# Editing a minibinder against a DUF4384 domain-containing protein

The starting design is a 72-residue minibinder that lays its second and fourth helices against the strands and a neighbouring loop of its target, a DUF4384 domain-containing protein from Pseudomonadota.

Target sequence: MKHAPLALLLVVAGCAAAPPPKPAAAPPPPPPPPGLGRLIGQSAAGVTALLGAASLDRSEGPARQMQFIRPPCVLDVFLYPATSGAVVVRTAAARKPDGSRMDPGTCLGLIVPARPF

Starting design: GSERAAYFRRLLRRPDPDAAARLIAIALSLDPPDRRELRRELRRVRRRARRSPARREFVDLLDQVEDALDIQ

Predicted structure:
Amino acid sequence: MKHAPLALLLVVAGCAAAPPPKPAAAPPPPPPPPGLGRLIGQSAAGVTALLGAASLDRSEGPARQMQFIRPPCVLDVFLYPATSGAVVVRTAAARKPDGSRMDPGTCLGLIVPARPF
Amino acid sequence: GSERAAYFRRLLRRPDPDAAARLIAIALSLDPPDRRELRRELRRVRRRARRSPARREFVDLLDQVEDALDIQ
Repeated sequence: MKHAPLALLLVVAGCAAAPPPKPAAAPPPPPPPPGLGRLIGQSAAGVTALLGAASLDRSEGPARQMQFIRPPCVLDVFLYPATSGAVVVRTAAARKPDGSRMDPGTCLGLIVPARPF
Repeated sequence: GSERAAYFRRLLRRPDPDAAARLIAIALSLDPPDRRELRRELRRVRRRARRSPARREFVDLLDQVEDALDIQ
């Protein structure tokens, strides 16, 4: 049909040249789970300094398990290479002496030696 | 499919007192696609086990594994 008026082009105003964006700082890492702040991110040496010698220390491929058998509970600490290549604590799990589930932060709090003061 | 994935599946059928720790270590040792597949299988096994009250300790073990891997 012959009644085609001028096509209305919407002009998007606001092509102001912005300075190049500064690279955004990486977001801060999430906080550790409750009670695990002293473990997550530690090296094996850091774990040993905190808890003493592991009762069992073994590797499964790139993953490392350090197990701490103590009277209140059994704590398993799992280390894995970070993107930097450093092998650090990534997670933990705990069980009561009867084998039932336990919060690893609670277990850590029970087995960390008292400060010498 | 790796030998570690096969060991993971065997542990799910015949758990022992340290099975949760071994399952976590195996899962951490796998590449992300294989780890995701084994986590799906773990969840399927858990759903089946929940149907039986006699398997409550086994369900608790599977919850320990999931909780640890969720920290990741």

Target residues are labelled as such throughout, and all others belong to the binder. On helix 2, Ala21, Ile24, Ala25 and Leu28 gather around target Phe78, while Ala25, Ile26 and Ser29 meet target Glu60. On helix 4, Asp60, Asp63, Gln64 and Asp67 surround target Arg101.

All structures and outcomes here come from computation, with nothing measured by experiment. Each variant is compared with its parent, the best design up to that point.

## Helix 2 on the strands, helix 4 at the loop

Is the Asp60→Val variant predicted to bind more tightly or more loosely than the parent?

Result: Far more loosely, by prediction. Asp60 rests against target Arg101 and hydrogen-bonds to its backbone. Valine's side chain cannot make that bond, which may be part of why the variant cannot be placed reliably on the target.

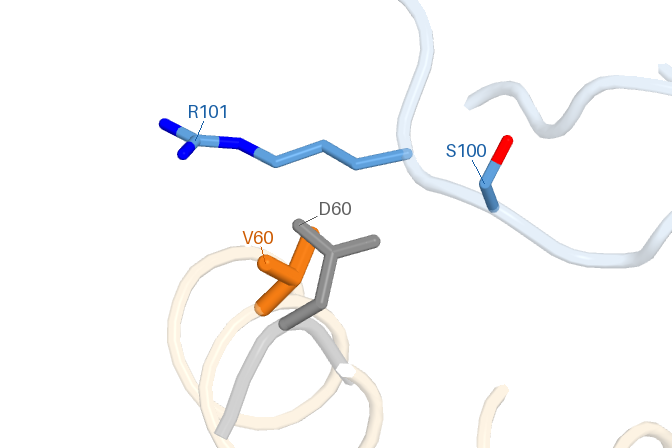
Asp60→Val laid onto the parent's pose, with the old side chain gray, the new one orange, and target Ser100 and Arg101 blue. Throughout, dashed lines are the polar contacts of just the one model drawn; the text counts only contacts that most of the models share.

How do Arg22→Tyr, Ile24→Trp and Gln72→Asp change the computed affinity?

Result: They lower it sharply in the model. In the parent, Arg22 lies against target Arg58, Ile24 touches target Phe78, and Gln72 hydrogen-bonds to target Arg90. The variant has no dependable binding position. Two new aromatic side chains may crowd helix 2's face, but no edit is isolated.

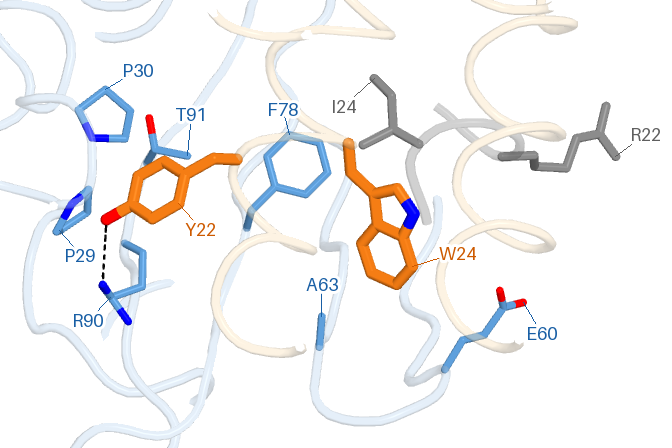
Ile24→Trp and Arg22→Tyr, with target Glu60, Phe78 and Thr91.

Are Asp18→Leu, Ile26→Ser and Asp60→Tyr expected to leave the target bound more firmly?

Result: No, the prediction is far less firmly. The edits replace side chains that engage target Gln67 and Arg95 (Asp18), target Glu60 (Ile26) and target Arg101 (Asp60). No convincing complex emerges to show which replacement matters most.

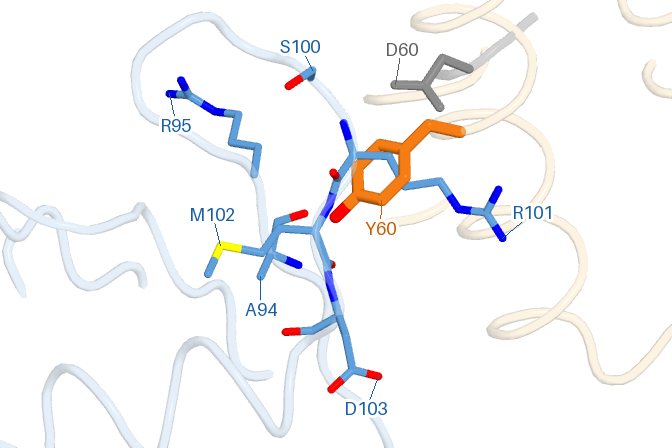
Asp60→Tyr laid onto the parent's pose, near target Ser100, Arg101 and Met102.

Which better describes the modelled Asp63→Glu variant, a stronger binder than the parent or a weaker one?

Result: A weaker one, as modelled. Asp63 both nestles against target Arg101 and forms a salt bridge with it. Glutamate keeps the bridge but loses the packing. Since the charge is unchanged, side-chain length seems to matter here.

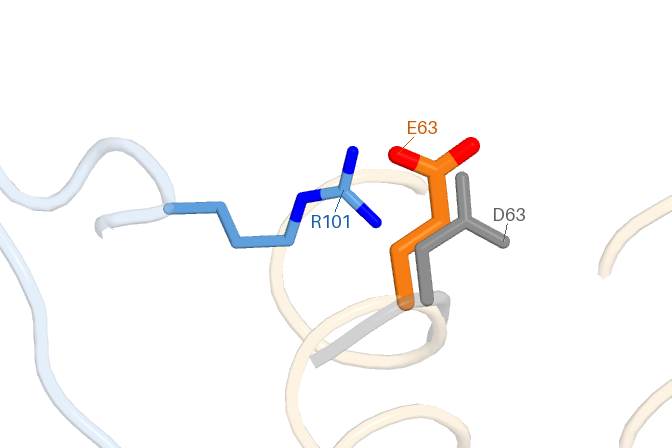
Asp63→Glu beside target Arg101.

Could Arg22→Phe give the binder a tighter predicted hold?

Result: No, a much looser hold is predicted. Arg22 touches target Arg58 despite their shared positive charge. Phenylalanine removes that repulsion, yet the variant finds no credible placement. The arginine may contribute something that outweighs its awkward neighbour, though these contacts do not establish what.

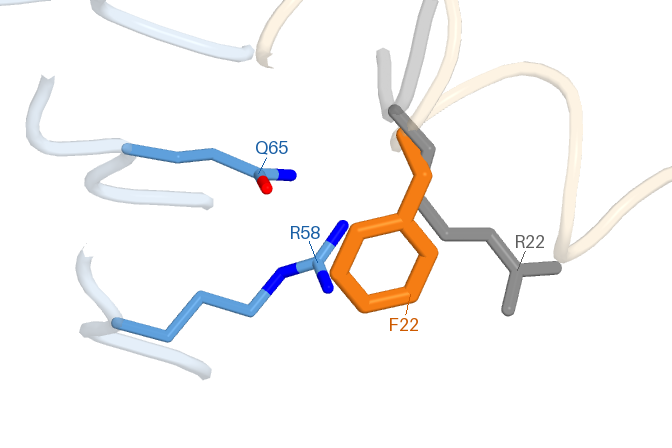
Arg22→Phe laid onto the parent's pose, with target Arg58 and Gln65.

Does the Ile24→Met variant bind more tightly or more loosely in the model?

Result: It is predicted to bind far more loosely. Ile24 sits against target Phe78, and with methionine the complex becomes uncertain. Both side chains are hydrophobic, so isoleucine's stiffer, branched shape is the likely advantage.

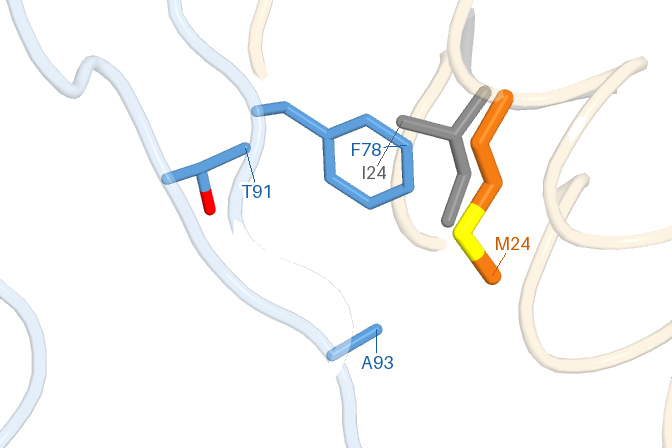
Ile24→Met with target Phe78, Thr91 and Ala93.

How do Ala21→Gly, Gln64→Asp and Ile71→Ala change the predicted affinity?

Result: It is computed to fall steeply. Asp64 adds a salt bridge to target Arg101, but Gly21 only grazes target Phe78 and Ala71 only grazes target Thr91, where their predecessors pack. The binder shifts, losing Asp18's bonds to target Gln67 and Arg95 and Ala68's backbone hydrogen bond to target Thr91. The new charge pair apparently cannot offset these losses.

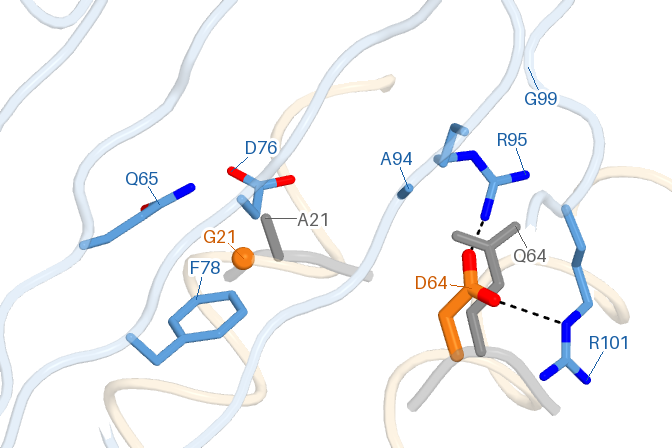
Gln64→Asp and Ala21→Gly, with target Gln65, Phe78 and Arg101.

Do Asp18→Glu, Leu28→Gln and Asp60→Ala leave the modelled target more firmly bound?

Result: No, much less firmly in the model. They lengthen the acid paired with target Arg95, put a polar amide where leucine meets target Phe78, and remove the group bonded to target Arg101's backbone. Any of these might explain why no trustworthy arrangement is found.

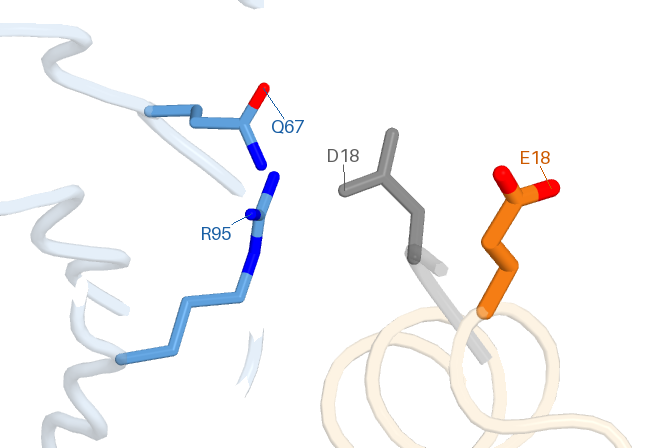
Asp18→Glu laid onto the parent's pose, with target Gln67 and Arg95.

Do Arg22→Trp, Ala25→Arg and Asp63→Trp make a stronger predicted binder or a weaker one?

Result: A far weaker one, by prediction. Large rings replace the side chains facing target Arg58 and Arg101, and a long, charged chain replaces the alanine between target Glu60 and Phe78. The binding mode is unresolved, so crowding and the loss of Asp63's salt bridge are only possible causes.

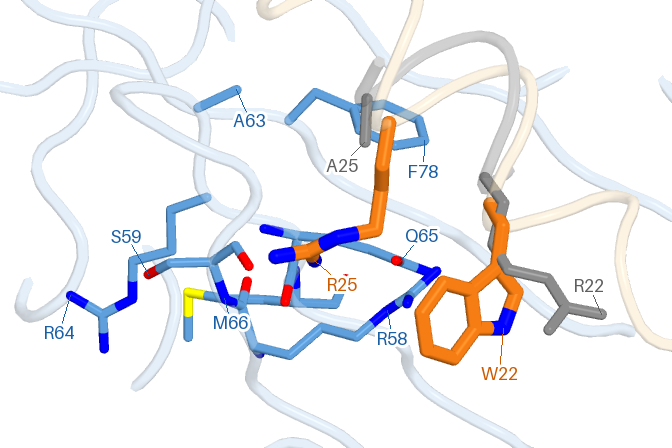
Arg22→Trp and Ala25→Arg laid onto the parent's pose, with target Arg58, Gln65 and Phe78.

Could Asp67→Leu tighten the computed hold?

Result: No, the computed hold is far looser. Leucine lies against target Arg101 but cannot replace Asp67's salt bridge, and Ala25 loses contact with target Glu60. This arginine appears to need an opposite charge more than a greasy neighbour.

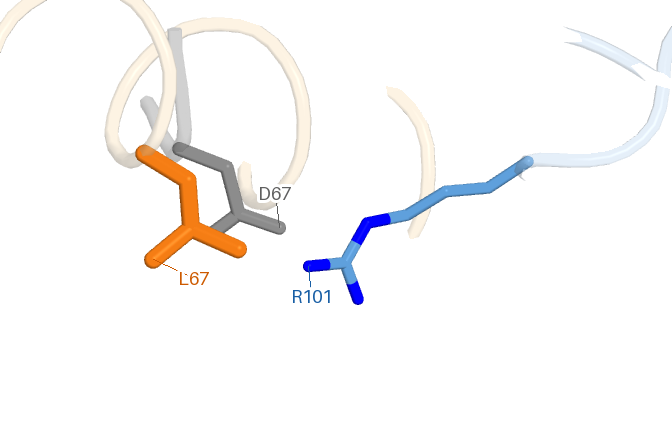
Asp67→Leu beside target Arg101.

## Around target Glu60, Phe78 and Arg101

Is the Ser29→Gly variant expected to bind more tightly or more loosely than the parent?

Result: More tightly, by prediction, and it becomes the parent. Ser29 leans on target Glu60, whereas glycine merely brushes target Tyr80. Elsewhere, Arg22 gains a salt bridge to target Glu60, Asp18 trades target Gln67 and Arg95 for a bridge to target Arg58, Pro17 meets target Arg95, and Leu28 leaves target Phe78. Removing a side chain may let helix 2 settle into better charge pairing.

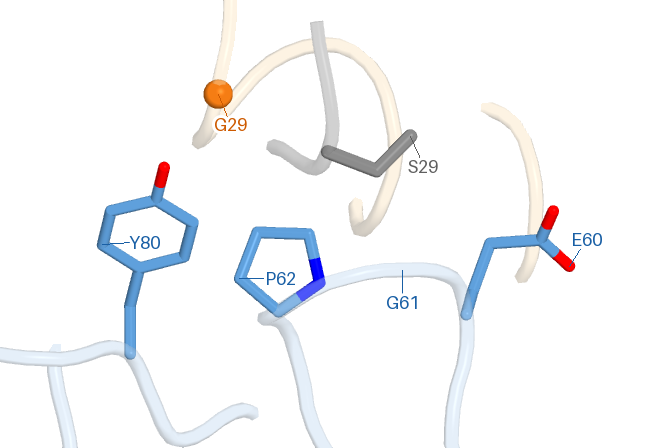
Ser29→Gly with target Glu60, Pro62 and Tyr80.

What do Tyr7→Gln, Ile24→Leu and Asp63→Tyr do to the modelled affinity?

Result: They are predicted to lower it greatly. Tyr7, on helix 1, scarcely reaches target Glu60, but Ile24 packs with target Phe78 and Asp63 pairs with target Arg101. The variant cannot be positioned with confidence. The edits at 24 and 63 are plausible causes, since both positions are sensitive to single edits.

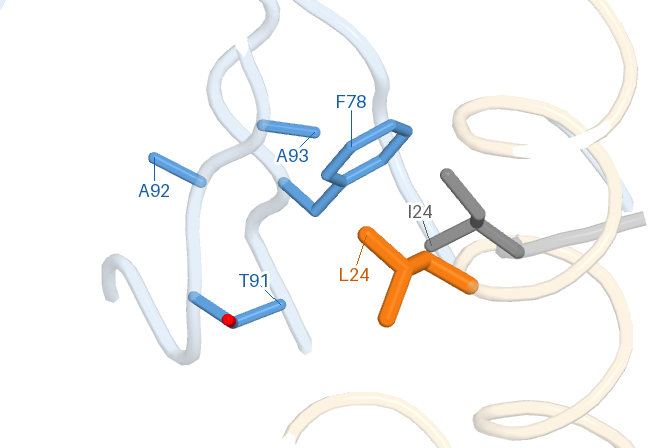
Ile24→Leu with target Phe78, Thr91 and Ala93.

Is Asp60→Leu predicted to leave the target bound more firmly?

Result: No, far less firmly, as computed. In this parent Asp60 only skims target Ser100 and Arg101, yet leucine leaves no reliable complex. Such light contacts do not explain so large an effect, although it matches the valine result.

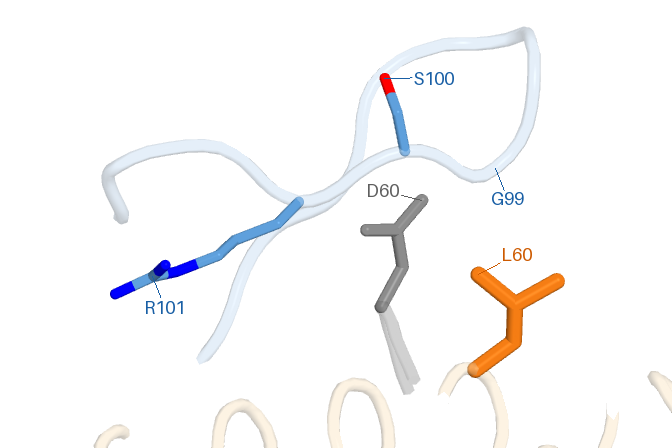
Asp60→Leu laid onto the parent's pose, with target Gly99, Ser100 and Arg101.

With Ala21→Asn, Ala25→Met and Glu66→Arg, is the modelled binder stronger or weaker?

Result: Stronger, by prediction, and all three edits are carried forward. Asn21 keeps the contact with target Phe78 and adds target Gln65. Met25 keeps target Glu60 and Phe78 while spreading over target Ala63, Arg64 and Gln65. Arg66, replacing a glutamate with no steady partner, brings a like charge near target Arg101. Broader packing on helix 2 may explain the gain, but the edits are not tested separately.

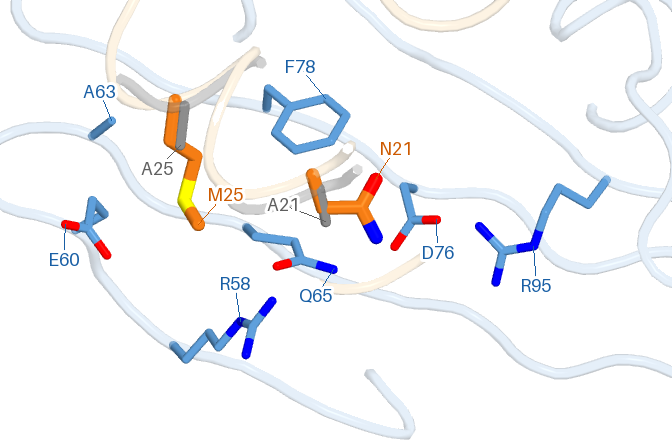
Ala25→Met and Ala21→Asn, with target Glu60, Ala63, Gln65 and Phe78.

## The strand face and its rim

Could Pro17→Ala, Asn21→Leu and Ile24→Ala give a tighter modelled hold?

Result: No, a far looser one is expected. Ala17 hardly reaches target Arg95, where proline packs. Leu21 and Ala24 both still touch target Phe78, but position 21 exchanges target Gln65 for target Asp76, perhaps an unwelcome neighbour for leucine. Ile71 and Asp63 lose their packing with target Thr91 and Arg101. A new hydrogen bond from Gln64 to target Ala94's backbone and relief of Arg66's charge conflict do not compensate.

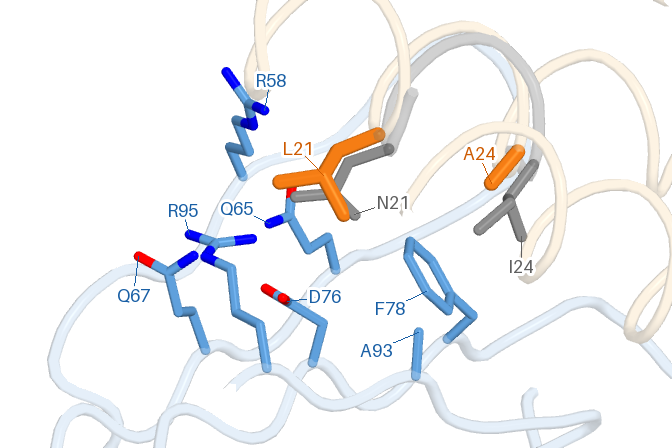
Asn21→Leu and Ile24→Ala, with target Gln65, Asp76 and Phe78.

How do Tyr7→Arg, Asp16→Thr and Gln64→Asn change the expected affinity?

Result: They raise it in the model, and this variant becomes the parent. Arg7 replaces tyrosine's hydrogen bond to target Glu60 with packing and a salt bridge. Asn64 stays against target Ala93 and hydrogen-bonds to target Arg101, where glutamine only packs. Position 16 has no lasting contact before or after. Arg22 and Met25 gain packing with target Arg58 and Ser59, while Ala68's bond to target Thr91 and Ile71's contact with target Pro33 lapse. Better polar pairing is a plausible shared cause.

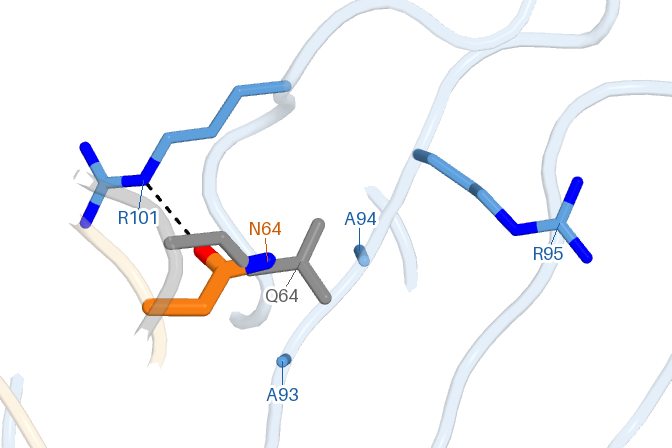
Gln64→Asn with target Ala93 and Arg101.

Are Ile24→Met, Leu28→Val and Ile71→Tyr computed to hold the target more firmly?

Result: No, much less firmly, by prediction. Met24 still meets target Phe78, and Val28 keeps this parent's leucine contacts with target Tyr80 and Arg90. Tyr71 leaves target Thr91 for target Pro30, Pro32 and Pro33. Arg22 and Met25 lose some packing, though Asn64 gains some. Ile24→Met is a suspect, given its effect alone in the starting design.

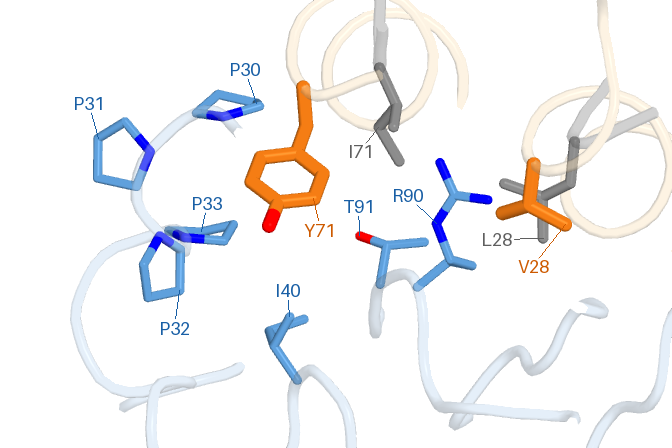
Leu28→Val and Ile71→Tyr, with target Pro30 to Pro33, Arg90 and Thr91.

Is the variant with Arg22→Asp, Met25→Lys and Asn64→Glu a stronger or a weaker predicted binder?

Result: A much weaker one, as modelled. Asp22 has no steady contact, forfeiting the salt bridge to target Glu60. Lys25 hydrogen-bonds to target Gln65 but covers less of the strands than methionine, and Glu64 only grazes target Ala93 and Arg101. Asp18's bridge and Asp60's hydrogen bond also disappear. Placing acids near the target's arginines evidently does not guarantee pairing.

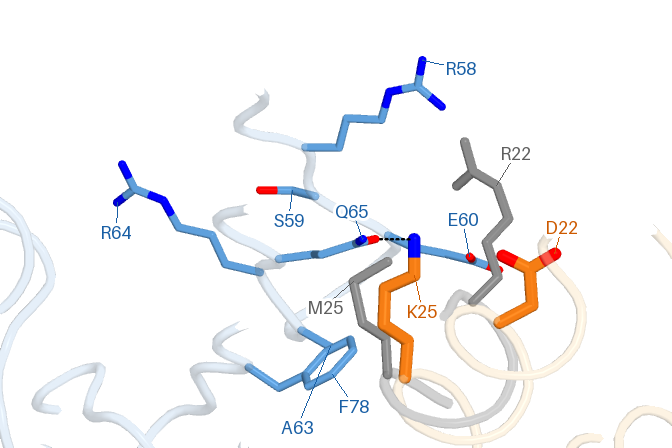
Met25→Lys and Arg22→Asp, with target Arg58, Glu60, Gln65 and Phe78.

Could Gly29→Ile tighten the predicted hold?

Result: No, the predicted hold is looser. Isoleucine packs against target Pro62 and Tyr80, where glycine makes almost no contact. Added contact is therefore no assurance of improvement. As with serine, a side chain here may keep helix 2 from its preferred seat.

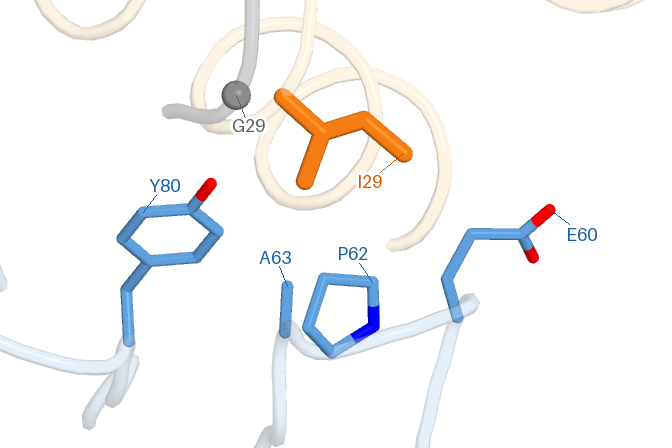
Gly29→Ile with target Glu60, Pro62 and Tyr80.

## The whole interface

The best design carries Tyr7→Arg, Asp16→Thr, Ala21→Asn, Ala25→Met, Ser29→Gly, Gln64→Asn and Glu66→Arg. It is predicted to bind far better than the starting design, with a confidently modelled interface.

Its sequence: GSERAARFRRLLRRPTPDAANRLIMIALGLDPPDRRELRRELRRVRRRARRSPARREFVDLLDNVRDALDIQ

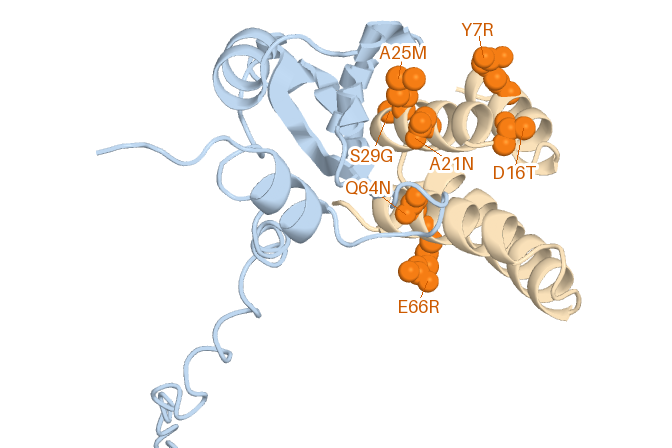
The whole final complex, with the target pale blue, the binder pale orange and side chains that differ from the start as orange spheres.

On the target's strands, the predictions favor well-fitted packing around target Phe78: isoleucine at 24, alongside a compact amide at 21 and a flexible, nonpolar methionine at 25. Glycine is preferred to serine or isoleucine at 29. Charge pairs border this patch, with Arg7 and Arg22 meeting target Glu60 and Asp18 meeting target Arg58, while Leu28 and Ile71 pack at the rim.

Around target Arg101, the predictions favor short polar side chains: aspartates at 60, 63 and 67, and asparagine at 64. The choices at 7, 21, 25 and 64 are supported only as parts of combined edits, and Thr16 and Arg66 may simply be passengers.

The predictions argue against hydrophobic replacements for Asp60 or Asp67, a longer acid at 63, an aromatic ring at 22, and any of the tested substitutes for Ile24, even another hydrophobic side chain of similar size.